# Side-chain swaps in a minibinder against a Streptomyces carrier domain-containing protein

Target, a carrier domain-containing protein from Streptomyces: MSSAAQLHTCELLVARLIVRAMGHRGIAAPKPEELVEDAGLRTRDLSLFGLSSLDWIGLATQLEETIGAEIPDHVLISPEDRCVEGWAKAALTAQAAQARAPHRTH

Starting minibinder: MSLEELIEELKRLIKELKRYEARSGFSFEAMLLFRQLEMALQQLEREGAEAESEEEREEIVEEFSPILRYLRRMLERAERRERRR

Folding the sequences together gives this model.
Amino acid sequence: MSSAAQLHTCELLVARLIVRAMGHRGIAAPKPEELVEDAGLRTRDLSLFGLSSLDWIGLATQLEETIGAEIPDHVLISPEDRCVEGWAKAALTAQAAQARAPHRTH
Amino acid sequence: MSLEELIEELKRLIKELKRYEARSGFSFEAMLLFRQLEMALQQLEREGAEAESEEEREEIVEEFSPILRYLRRMLERAERRERRR
Repeated sequence: MSSAAQLHTCELLVARLIVRAMGHRGIAAPKPEELVEDAGLRTRDLSLFGLSSLDWIGLATQLEETIGAEIPDHVLISPEDRCVEGWAKAALTAQAAQARAPHRTH
Repeated sequence: MSLEELIEELKRLIKELKRYEARSGFSFEAMLLFRQLEMALQQLEREGAEAESEEEREEIVEEFSPILRYLRRMLERAERRERRR
């Protein structure tokens, strides 16, 4: 599987989590596919979707549980990384690091 | 878990995590993350004070359950770092 296809898969996973969180808040959300395909939305800080630190700390927990790997704290802190693309890259990196561990299976 | 139990557990976890961070030297990244966690706790306390039904209280507990899980994972990481000292 290519790195671009893996990244796209991670972007959709993250986008689905974000859209679900927006729906829980009663915020009108685009489809997950739209978040991934539109560069402006893909790189938008989660705060600009109306989400707060409560939301993205919870989303990070859900993402980590879904991929079975820890993601770095900078995706919660840095506005440049606190977006669909930033989280997807972090998830892909975390999954790649876990796949190289000799005793891990999924 | 009751709303009161959730609030007390989050406070305990944040306090314990701050103790670990103080022993290893506060990083800038850790300080920013604790600020976000404290803001989330303040929001929980505000919503809890405004809740007037058991349904509202249960919704608040569910809403903050992921934060509880995140703090527990942070504590586990801090404990692992301490064991390597």

All structures and outcomes here were computed by structure prediction, and none was measured in an assay.

## Binder helix 3 and the target's acidic residues

Bearing Y70F/R77L, the binder was predicted to bind less strongly than the starting design, which served as the reference. Binder Y70 had rested against target I57 and L76 and hydrogen-bonded to D73, while binder R77 had touched target E70 and formed a salt bridge with D73. Neither new side chain could make those polar bonds. The design could not be placed reliably on the target, so its contacts were unknown.

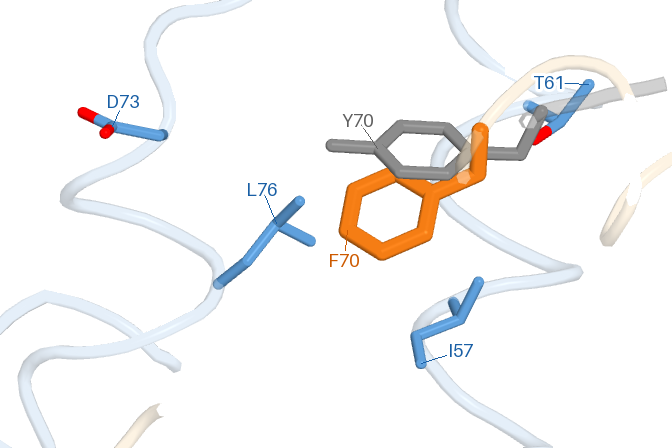
Y70F near target I57, T61, D73 and L76, with the old side chain gray, the new one orange and target residues blue. Each close-up shows one of several predicted models, with close polar atoms joined by dashes; the description keeps to bonds found in a majority of the models.

I67M/R73M was expected to weaken binding. On the reference, I67 lay against target L54 and I57, and R73 paired with target E64. Methionine offered a more flexible hydrophobic chain at the first site and no charge at the second. Either could have mattered, and the prediction gave no dependable arrangement from which to judge.

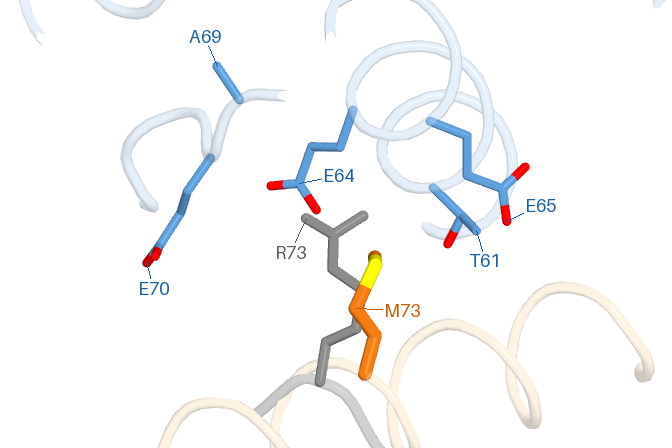
R73M near target T61, E64, E65 and E70.

The model said R73E/R77K weakened the interface, and left the binder's position uncertain. The two binder arginines had formed salt bridges with target E64 and D73, respectively. Lysine kept the charge at 77, but glutamate reversed it at 73, making repulsion from target E64 a plausible cost.

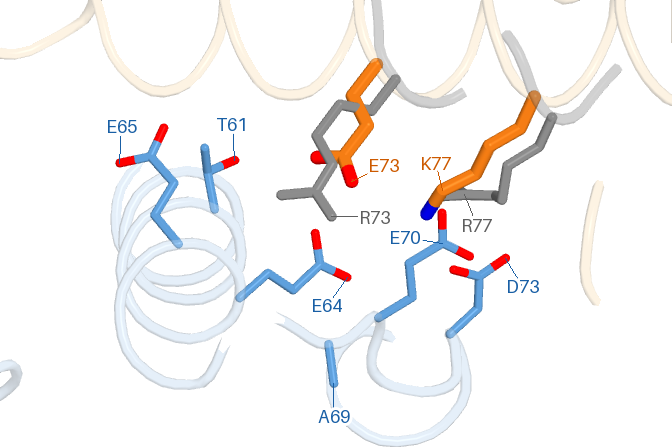
R73E/R77K near target E64, E65, E70 and D73.

## The target surface around S53, I57 and I77

With L33M/Q36R, predicted binding was weaker. In binder helix 2, L33 had contacted target D73 and I77, and Q36 had touched target S53 and hydrogen-bonded to W56 and the backbone of L76. A long, charged arginine may have suited that partly hydrophobic spot poorly, but no trustworthy complex emerged to separate the two swaps.

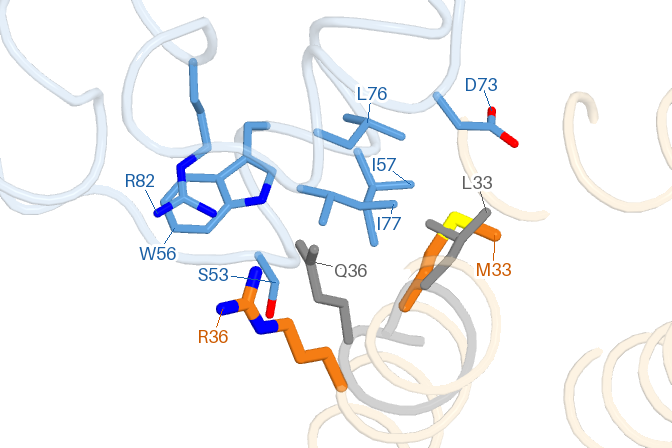
L33M/Q36R laid onto the earlier design's pose, near target S53, W56, D73, L76 and I77.

The expectation for M39Q/F64Y was roughly unchanged binding. Binder M39 had only grazed target S53, and Q39 made no lasting contact. Binder Y64 leaned on target L54 as F64 had, and binder A40 also reached L54. Keeping an aromatic ring of similar size seemed to preserve the contact without adding a benefit. The reference stayed the same.

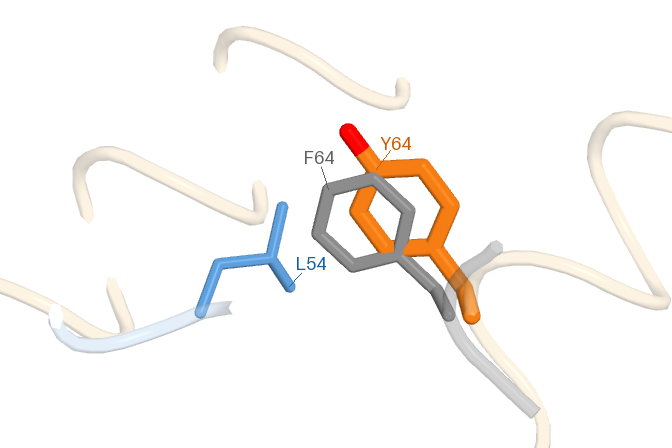
F64Y beside target L54.

In the model, L33I/R73Q gave a weaker interface with no well-defined placement. Isoleucine moved the branch point of the binder side chain that had met target D73 and I77. Glutamine at binder 73 could still hydrogen-bond but could not form the salt bridge with target E64. Both shape and charge remained possible explanations.

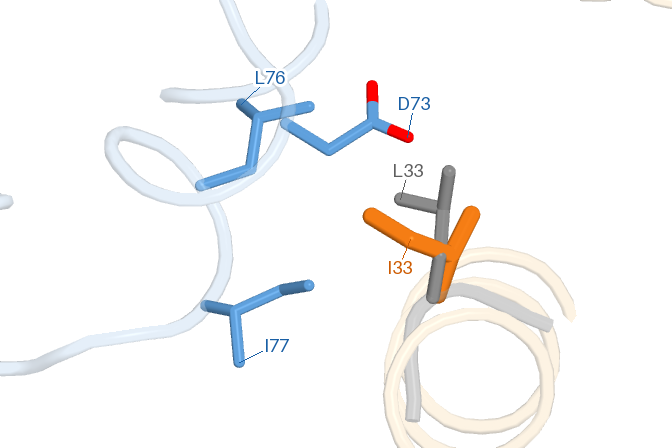
L33I near target D73, L76 and I77.

Carrying L6M/Y70A, the binder was predicted to bind less strongly, again in an unresolved position. Binder L6, in helix 1, had no persistent contact with the target. Alanine at binder 70 removed most of the side chain that had met target I57, L76 and D73. That loss of bulk was the likelier cause, although an effect of L6M on the binder's fold could not be excluded.

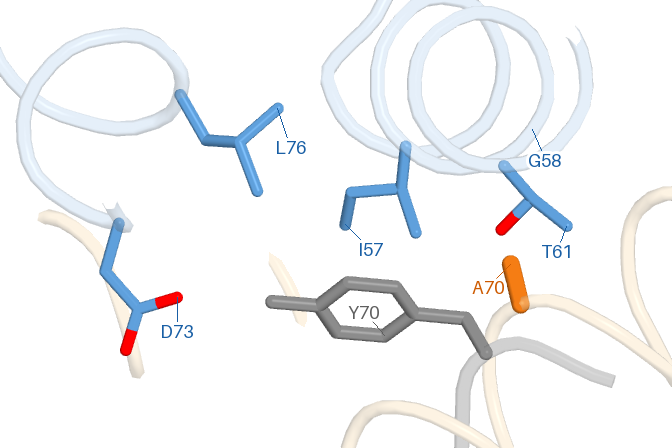
Y70A near target I57, T61, D73 and L76.

M39D/E59F was expected to strengthen binding greatly. Binder E59 had made no consistent target contact, whereas F59 settled against target H24, whose ring is a suitable partner for an aromatic side chain. Binder D39 only brushed target S53, as methionine had. Elsewhere, binder A40 and L44 gained contact with target L54, binder E47 paired with target R25, and binder R80 lost its salt bridge with target E70. The new ring contact was an appealing explanation, but neither swap was tested alone. Both were carried forward in the new reference.

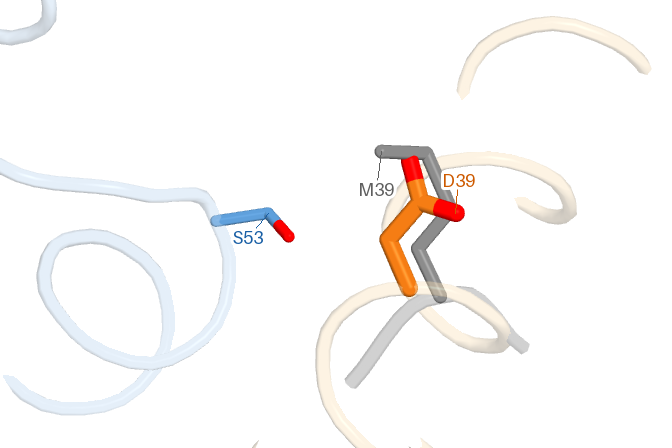
M39D beside target S53.

## Along binder helix 3

The model said I67L/R69F weakened the interface severely. In the new reference, binder I67 sat against target I57 and G58, and binder R69 formed a salt bridge with target E65. Phenylalanine gave up that charge pairing, and leucine may have fitted less well beside the glycine, where a side chain can approach the helix backbone closely. Without a credible complex, both ideas remained inferences.

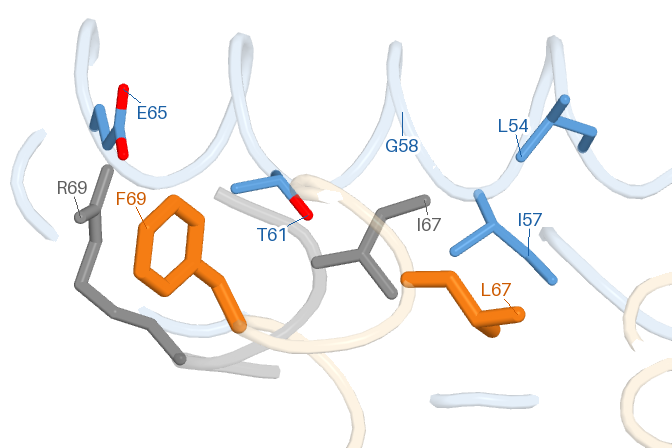
I67L/R69F near target L54, I57, G58, T61 and E65.

With E63D/F64W, the binder was predicted to bind far less strongly and found no reliable placement. Binder E63, which had paired with target R25 at the start, paired with R20 in this reference, and binder F64 still lay against target L54. Aspartate may have been too short for the salt bridge, or tryptophan too bulky for a site that had accepted tyrosine.

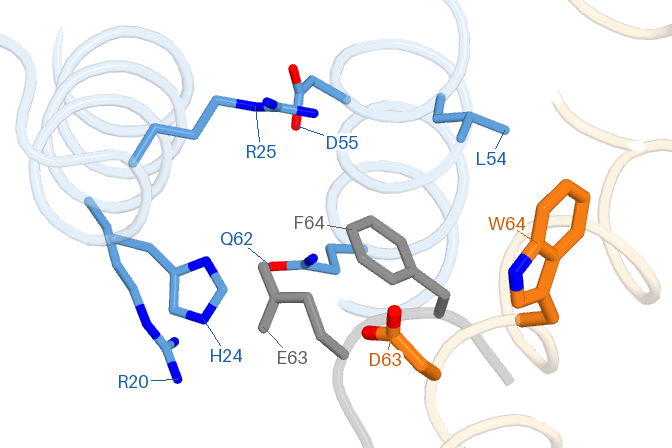
E63D/F64W near target R20, H24, R25, L54 and Q62.

For F64Y/R73I, the expectation was much weaker binding, with the geometry left in doubt. Binder R73 now bridged target E64 and E70 and also lay against E70, and a short, uncharged isoleucine could not replace those salt bridges. Because F64Y had earlier kept its contact with target L54, suspicion fell mainly on R73I, though that comparison involved a different background.

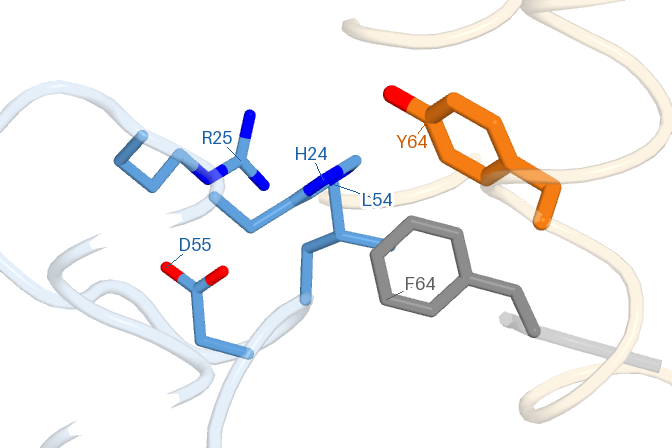
F64Y near target H24, R25, L54 and D55.

L33A/R73K produced a far weaker modelled interface and no convincing complex. Alanine cut back the binder side chain that had met target D73 and I77. Lysine kept the positive charge at binder 73 but lacked arginine's broad guanidinium group, which may have helped it engage both target E64 and E70. The loss could have come from either swap.

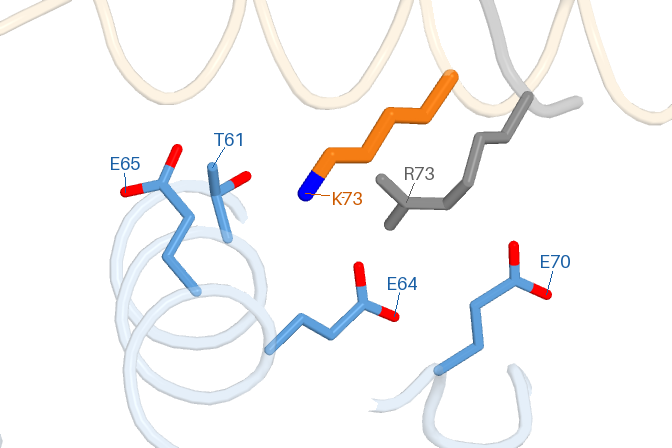
R73K near target T61, E64, E65 and E70.

## Binder helix 2 and its neighbours

Bearing Q43E/R77K, the binder was predicted to bind much less strongly. Binder Q43 had hydrogen-bonded to target S52 and touched L54, whereas E43 held no stable contact. Binder K77 retained the salt bridge with target D73. Binder L44 also lost target L54, and the contact with target G58 passed from binder I67 to P66. These changes pointed toward Q43E, perhaps because a negative charge was unwelcome beside L54 and the acidic D55, but the swap was not isolated.

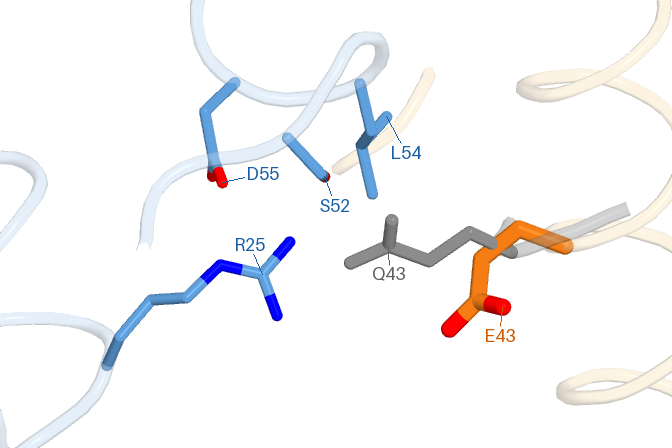
Q43E near target R25, S52, L54 and D55.

L32Y/L44Y was expected to weaken binding greatly. Binder Y44 still met target L54, but Y32 lost the contact that L32 had made with target I77. The binder shifted on the target, its Q36 losing the hydrogen bonds to target W56 and the L76 backbone, and its Q43 leaving L54. One or both of the larger rings may have pushed helix 2 out of its seat.

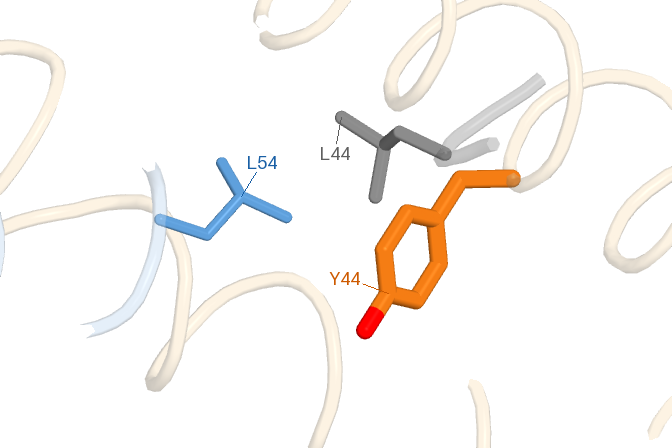
L44Y beside target L54, with the old binder laid onto the new pose.

The model said L44F/R73I weakened the interface sharply, and it could not position the binder with confidence. Phenylalanine enlarged the binder side chain against target L54, while isoleucine again removed the charge that had paired with target E64 and E70. Both designs containing R73I had fared very poorly, which suggested a need for the arginine but did not clear L44F.

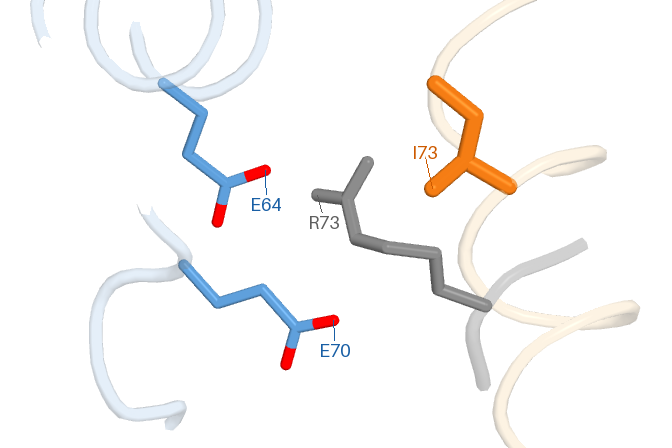
R73I near target E64 and E70.

With Q36I/Y70M, the binder was predicted to bind more strongly. Binder I36 traded the hydrogen bonds to target W56 and the L76 backbone for nonpolar contact with W56, I57 and I77. Binder Y70 had touched target T61 and L76 and hydrogen-bonded to D73, whereas M70 lay against A60 and T61. The contact with target G58 moved from binder I67 to F64. The old hydrogen bonds were thus dispensable in this combination, perhaps because well-fitted hydrophobic side chains suited these surfaces better. The credit could not be divided, and both swaps were kept.

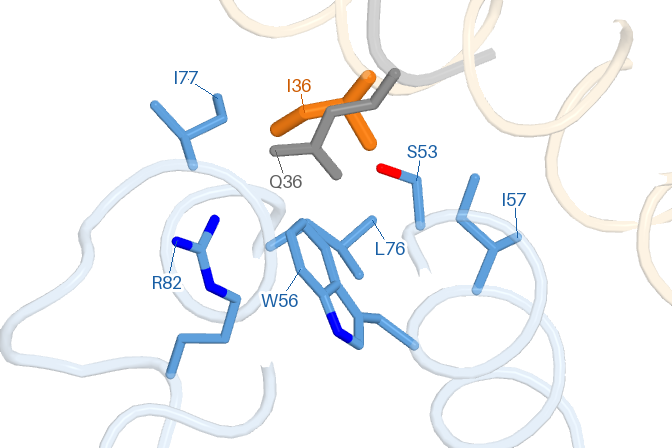
Q36I near target W56, I57, L76 and I77.

## The interface as a whole

The best design was Q36I/M39D/E59F/Y70M, with a confidently modelled interface and far stronger predicted binding than the start.

Final minibinder: MSLEELIEELKRLIKELKRYEARSGFSFEAMLLFRILEDALQQLEREGAEAESEEEREFIVEEFSPILRMLRRMLERAERRERRR

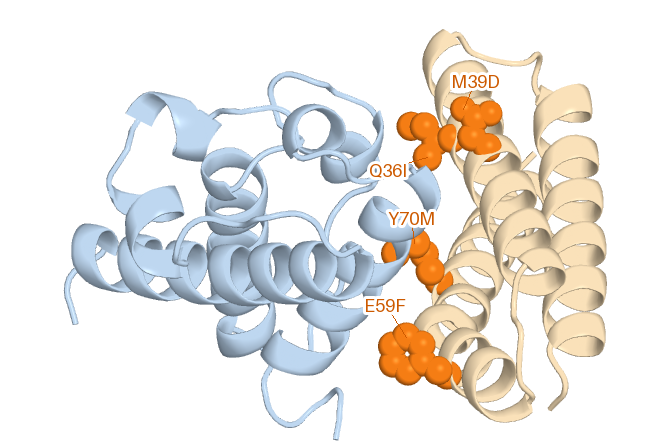
The whole final complex, with the target pale blue, the binder pale orange and the side chains that differ from the start as orange spheres.

The predictions favored a hydrophobic centre built from mostly moderate-sized side chains. Binder L32, L33 and I36 covered target I77, with I36 also reaching W56 and I57. Binder A40, L44, F64 and the neutral Q43 surrounded target L54, while binder P66, I67 and M70 covered target I57, A60 and T61. An aromatic F59 beside target H24 extended this surface, and D39, which arrived with it, had no clear role in the contacts.

Around that centre, the predictions favored complementary charges: binder E47 and E63 for target R25 and R20, and binder R69, R73 and R77 for target E65, E64, E70 and D73. Every design that replaced R73 or L33 fared worse, even with similar residues.

The changes to avoid, by these predictions, were removing the positive charges on helix 3, adding charge at binder 36 or 43, enlarging the leucines at 32 and 44 to aromatics, using tryptophan at 64 and trimming 33 or 70 to alanine. Since every swap came in a pair, the evidence was firmer for this overall pattern than for any single position.